# Minibinder variants against a DUF4351 domain-containing protein

The target is a DUF4351 domain-containing protein from Cyanophyceae.

Target sequence: MEIVTSWMEKGIERGIEQGEQKIVKRQLKRRFNNIDSTLESRIDSLSVEQIENLADAIFDFQSVEDIINWLDQQN

Starting binder sequence: PSKLEKRIIELLKELEDPDVADLVKMGMDTMGRRAHREERELLEKFLKGAGGKERKKIKKEIRKFILKKLEKLMKKIIRFLEKLVAKKKAAENN

This is the structural model for those sequences.
């Protein structure tokens, strides 16, 4: 029997929900008060994979400029 | 809960900041969903044609790979939280 972390099991249960893009965008807006509609539109256009990468990278961001720089680096 | 998970909970408790707790919850939820999808995709890709003991070994290796990625992400969250706790303590000392 493999050791399975409780977080992975909880994540499986939570991972069924849709709307990851909305959640990430809401959290960015909470943390950085000055996200305008242009930046929001760029976030809205991200693929699922890109949104997941953003959700990981958000813990490194300290300002809106970090978000813009991150978006500029996406292919 | 794992050691990393317990550490995250401990740090969130010390911060007492609902906005930070919400951010961490989003990060953990997203991480869990990505891990589940990646595991499913790898299983589908590598279990075709495999039988018996080979299937069990492949499943174990995929799970190990996914868990390592989860550990890396949780450590990133811990470092983020530790910085916030340090800032809070510095402000309290004036």
């Amino acid at each position: 029997m493999e050791i399975v972390t409780s977080w992975m099991e909880k994540g499986i249960e939570r991972g069924i929900e849709q709307g990851e893009q909305k959640i990430v965008k809401r959290q960015l807006k909470r943390r950085f008060n000055n996200i305008d509609s242009t930046l929001e539109s760029r976030i809205d256009s991200l693929s699922v994979e890109q949104i997941e990468n953003l959700a990981d990278a958000i813990f490194d961001f300290q300002s809106v400029e970090d978000i813009i720089n991150w978006l500029d680096q996406q292919n | 809960p794992s050691k990393l998970e317990k550490r995250i909970i401990e740090l969130l408790k010390e911060l007492e900041d609902p906005d930070v707790a919400d951010l961490v919850k989003m990060g953990m939820d997203t991480m869990g969903r990505r891990a589940h999808r990646e595991e499913r995709e790898l299983l589908e890709k590598f279990l075709k044609g495999a039988g018996g003991k080979e299937r069990k070994k492949i499943k174990k290796e995929i799970r190990k790979f996914i868990l390592k990625k989860l550990e890396k992400l949780m450590k990133k969250i811990i470092r983020f939280l530790e910085k916030l706790v340090a800032k809070k303590k510095a402000a309290e000392n004036n």

All structures and effects on binding described here are computed predictions, not measurements.

## Helix 2 and the start of helix 3

The predicted effect of D22->H/T30->K on binding is unfavorable relative to the starting design, which remains the baseline. Binder D22 forms a salt bridge with target R30, and binder T30 rests against target E20, E52 and A55. The variant cannot be placed reliably on the target, so its contacts offer no explanation.

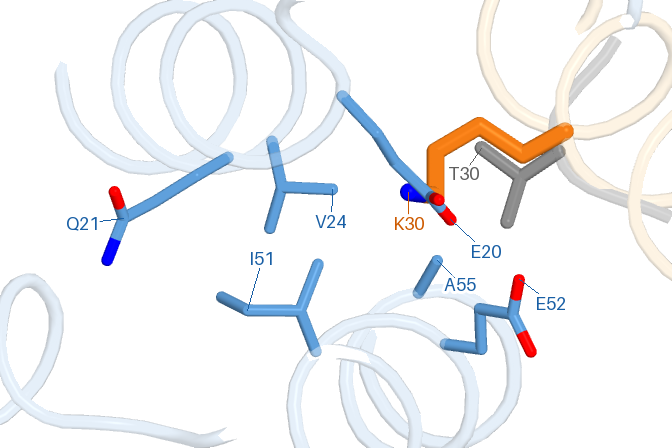
T30->K, overlaid on the earlier pose near target E20, E52 and A55, with the old side chain gray, the new one orange and target residues blue. These views use one predicted model apiece and draw its polar contacts as dashes; the text goes by what most predictions agree on, which may be fewer bonds.

I66->L is predicted to enhance affinity and becomes the baseline. On helix 3, the isoleucine lies against target M8, which the leucine only grazes. Binder L70 gains contact with target W7, and binder L73 with target F59, so the benefit may be indirect.

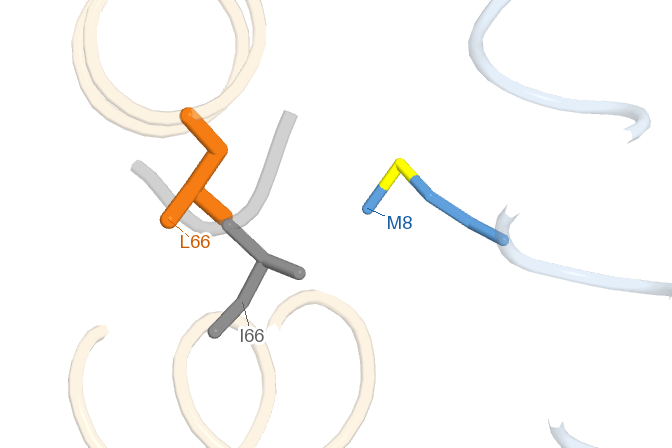
I66->L beside target M8.

Judged against the baseline, D19->W/T30->I confers greatly improved predicted binding, and both mutations carry forward. Binder W19 stays against target R30 but gives up the aspartate's salt bridge. Binder I30 reaches target E20 as well as E52 and A55, and binder R34 gains a salt bridge to E52. Isoleucine plausibly fills this site better than threonine, though neither mutation is tested alone.

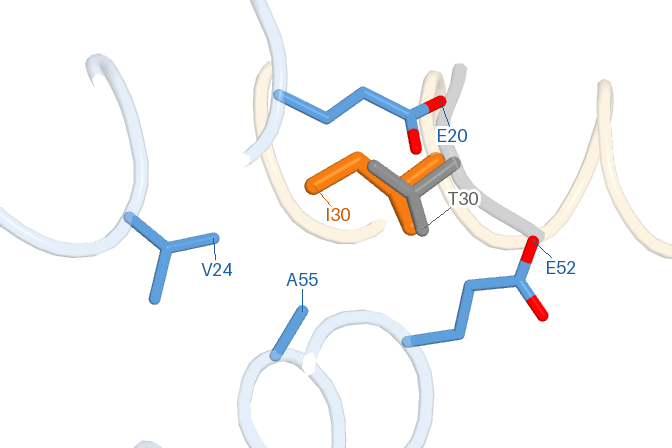
T30->I among target E20, V24, E52 and A55.

## The target surface from E52 to D60

In modelled binding, the L23->Y/K76->H variant is severely impaired. Binder Y23 keeps the leucine's contacts and adds hydrogen bonds to target R31 and the I58 backbone. Binder H76 bonds to the target D56 backbone but lacks the lysine's salt bridges to D56 and D60, and the binder shifts. The lost charge pairing may outweigh the new bonds.

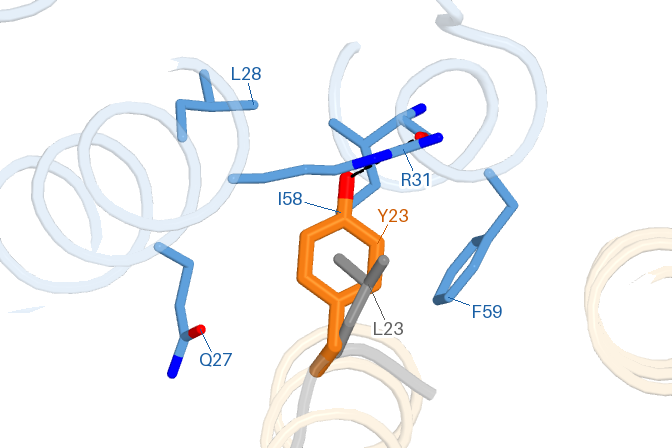
L23->Y among target Q27, R31, I58 and F59.

For G27->H/I30->L/R34->Q/F80->D, the computed effect on binding is strongly unfavorable. In the baseline, binder G27 skims target F59, binder F80 lies against target R31 and F59, and binder I30 and R34 meet target E52. No dependable bound arrangement emerges for the variant, and the loss cannot be assigned to any one mutation.

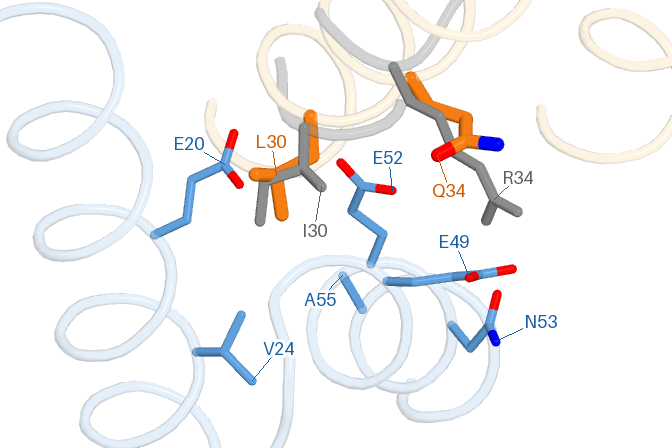
I30->L/R34->Q, overlaid on the earlier pose near target E20, E52, N53 and A55.

R34->L is predicted to reduce affinity sharply. The binder's leucine still touches target E52, but the arginine's salt bridge to it and hydrogen bond to target N53 are gone. This single mutation suggests that nonpolar contact cannot replace those polar interactions.

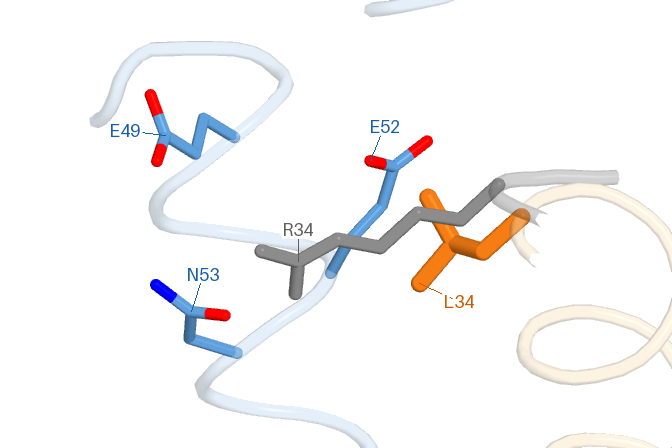
R34->L near target E49, E52 and N53.

Against the baseline, L73->F confers improved predicted binding and is kept. Both side chains sit against target D56 and F59, while binder M31 gains contact with target E52 and D56. The broader aromatic ring probably fits more snugly beside F59.

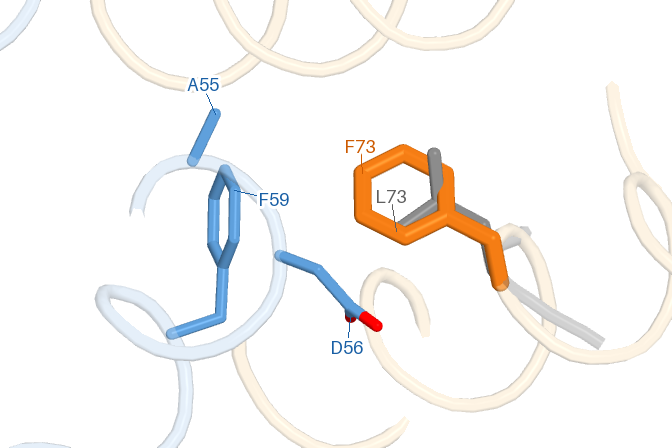
L73->F near target A55, D56 and F59, with the old binder overlaid on the new pose.

## Helix 2, from position 19 to position 30

The L23->F/D29->E variant is impaired in predicted binding. Binder F23 adds target R31 to the leucine's partners, and binder E29 forms a salt bridge to target R14 where the aspartate has no stable contact. However, the binder moves, and its M26, I30 and R34 each lose an interaction. As with tyrosine, a ring at position 23 may unsettle helix 2, but neither is tested alone.

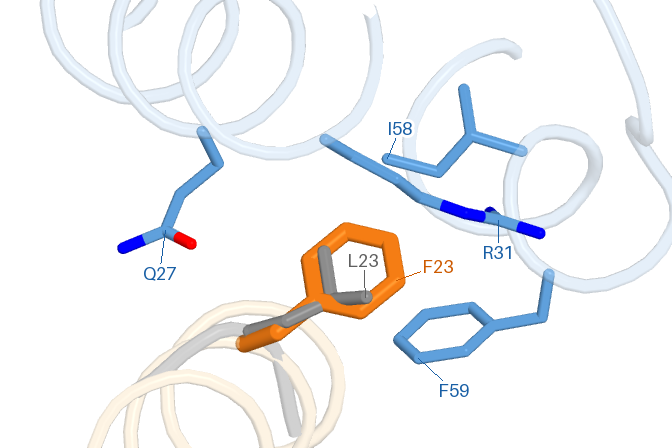
L23->F among target Q27, R31, I58 and F59.

The expected effect of I30->G on binding is strongly unfavorable. The binder's isoleucine nestles against target E20, E52 and A55, whereas glycine scarcely reaches E20. The pose changes, and binder M26 and M31 lose contacts. Removing the side chain likely leaves a gap, and glycine may also loosen the helix.

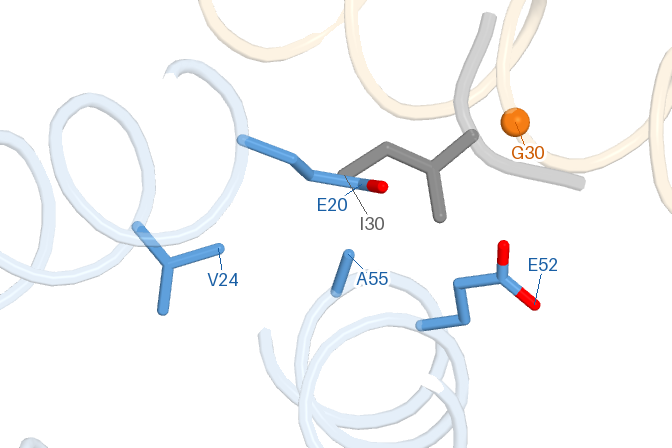
I30->G among target E20, V24, E52 and A55.

W19->D/M28->I is predicted to leave affinity about the same, so the baseline stands. Binder D19 restores the salt bridge to target R30, and neither residue at binder position 28 engages the target consistently. Charge pairing and tryptophan packing may be of similar value beside R30.

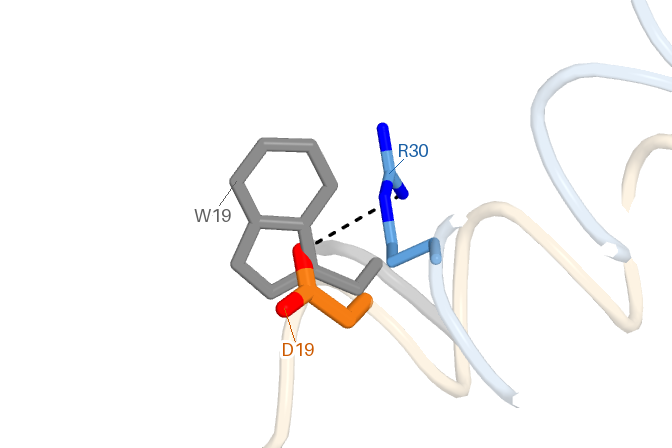
W19->D beside target R30.

## The F59 patch and the edge near W7

Set against the baseline, K76->H/I77->M confers greatly diminished predicted binding. Binder M77 contacts target F59, as the isoleucine does. Binder H76 stays near target D56 and D60, but hydrogen bonds replace the salt bridges. Histidine is mostly uncharged at neutral pH, and both variants carrying it fare poorly, suggesting that these aspartates favor a positive partner.

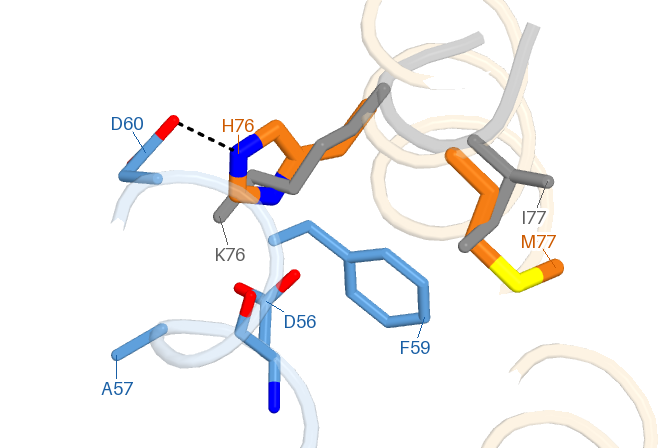
K76->H/I77->M near target D56, F59 and D60.

Computed binding of the L23->Q/M26->I/M28->F/H36->L variant is heavily impaired. Binder position 23 loses target I58 and F59, position 26 loses target V24, A55 and I58, and the binder repositions. Binder F28 gains target V4, W7 and M8, and binder L36 gains target I12. These peripheral contacts apparently cannot make up for the lost central packing.

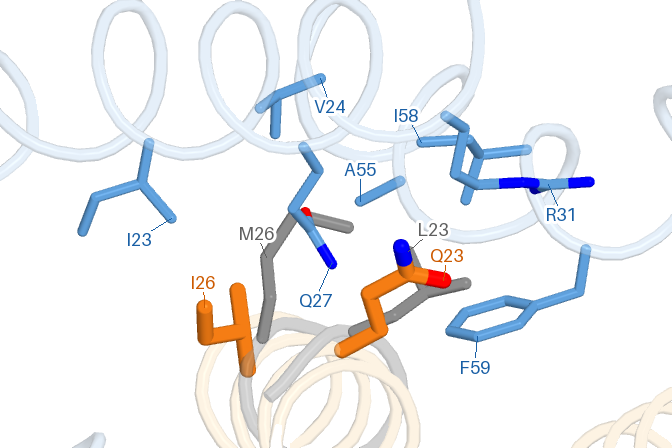
L23->Q/M26->I among target I23, V24, Q27, I58 and F59.

For K25->Y/M74->V, the modelled effect on binding is unfavorable. Neither original binder residue has a lasting target contact, whereas Y25 brushes target R14 and V74 meets target W7. Other contacts form along this edge, but binder M26 loses target A55, perhaps another poor trade of center for periphery.

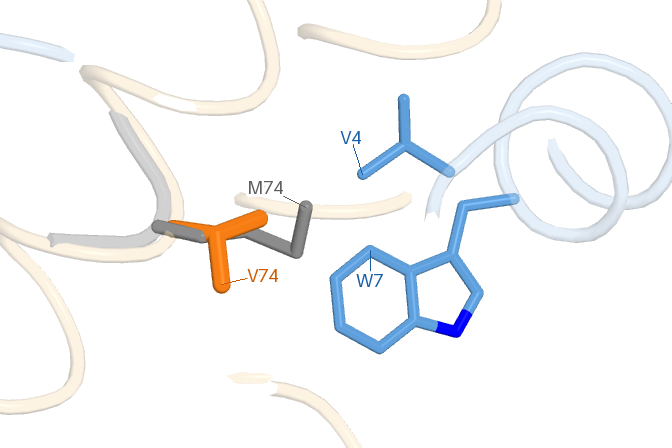
M74->V near target V4 and W7.

## Polar residues around target E52

R34->K/E39->R/R63->H/F73->M is predicted to reduce affinity greatly. Binder K34 keeps the hydrogen bond to target N53 but not the salt bridge to E52, and binder M73 retains the phenylalanine's partners. Binder R39 newly meets target M8, binder H63 grazes target T5, and binder M31 loses target E52. Lysine's shorter reach and the missing ring may both matter, but their effects are not separated.

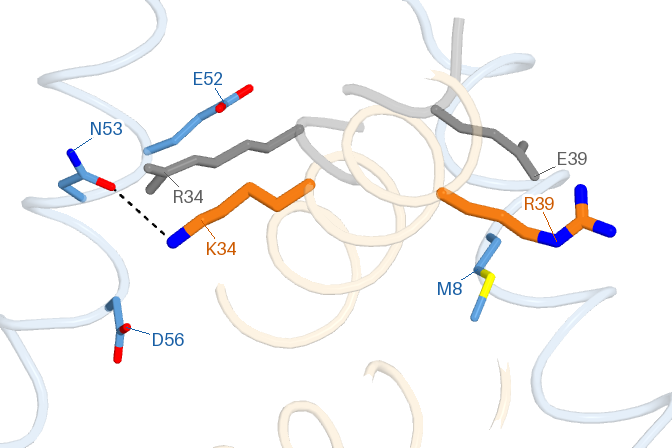
R34->K/E39->R with target M8, E52, N53 and D56.

Relative to the baseline, W19->D/M31->Q/R40->L/R63->E confers improved predicted binding, and all four mutations carry forward. Binder D19 regains its salt bridge to target R30. Binder Q31 trades the methionine's packing against target E52 and D56 for a hydrogen bond to the E52 backbone. Binder positions 40 and 63 make no persistent contact before or after. The new polar interactions may help, though no mutation is isolated.

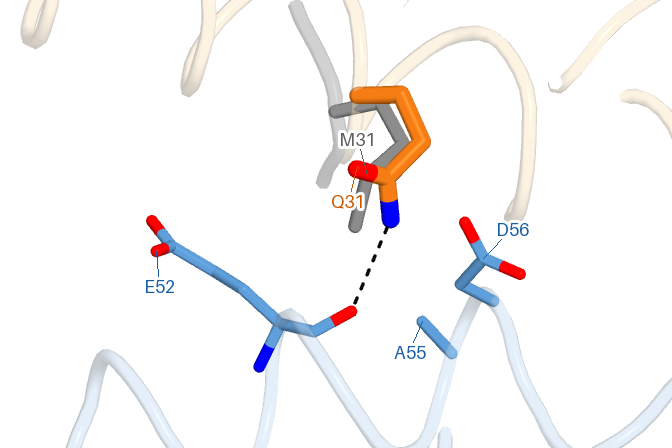
M31->Q near target E52, A55 and D56.

In predicted binding, the R37->A variant is severely impaired and is not kept. Alanine cannot form the binder arginine's salt bridge to target E52. The binder shifts, gaining salt bridges to target R26 and R30, while its D22 loses the bridge to R30 and its M26 leaves target V24 and Q27. R37 therefore appears to help hold helix 2 in place.

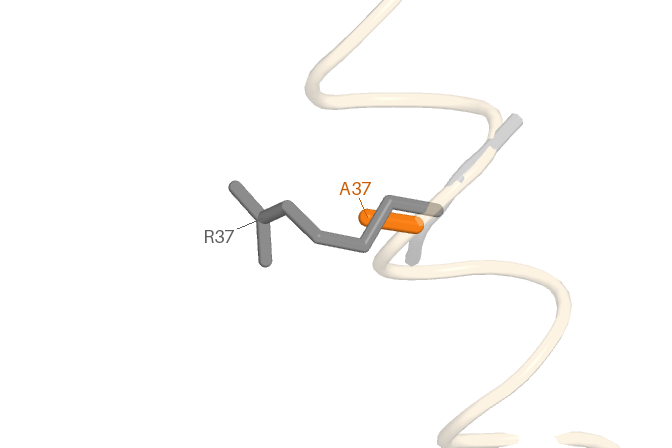
R37->A, with the old binder overlaid on the new pose.

## The interface as a whole

The best design carries T30->I/M31->Q/R40->L/R63->E/I66->L/L73->F. It is predicted to bind far better than the starting design, and its interface is modelled with confidence.

Final binder sequence: PSKLEKRIIELLKELEDPDVADLVKMGMDIQGRRAHREELELLEKFLKGAGGKERKKIKKEIEKFLLKKLEKFMKKIIRFLEKLVAKKKAAENN

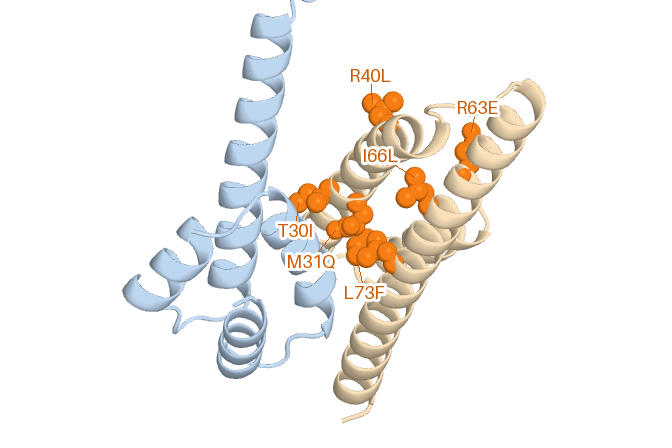
The final complex, with the target pale blue, the binder pale orange and side chains that differ from the start shown as orange spheres.

The predictions favor a hydrophobic center. On helix 2, binder L23 covers target I58 and F59, binder M26 covers target I23, V24 and A55, and binder I30 fills the space by target E20, E52 and A55. On helix 3, binder F73, I77 and F80 gather around target F59, with phenylalanine preferred to leucine at 73. Leucine is favored over isoleucine at binder position 66, despite little direct contact.

Around that center, they favor complementary charges: binder R34 and R37 against target E52, and binder K76 against target D56 and D60. Single mutations support the two arginines, while the case for K76 rests on combined ones. Binder D19 and D22 pair with target R30, although position 19 also accommodates tryptophan, and binder Q31 offers a hydrogen bond to the target backbone.

The same predictions argue against glycine at binder position 30 and nonpolar replacements for R34 or R37. Less directly, they disfavor histidine at 76, aromatic or polar residues at 23, and contacts near target W7 or R14 gained at the expense of the packing around binder M26.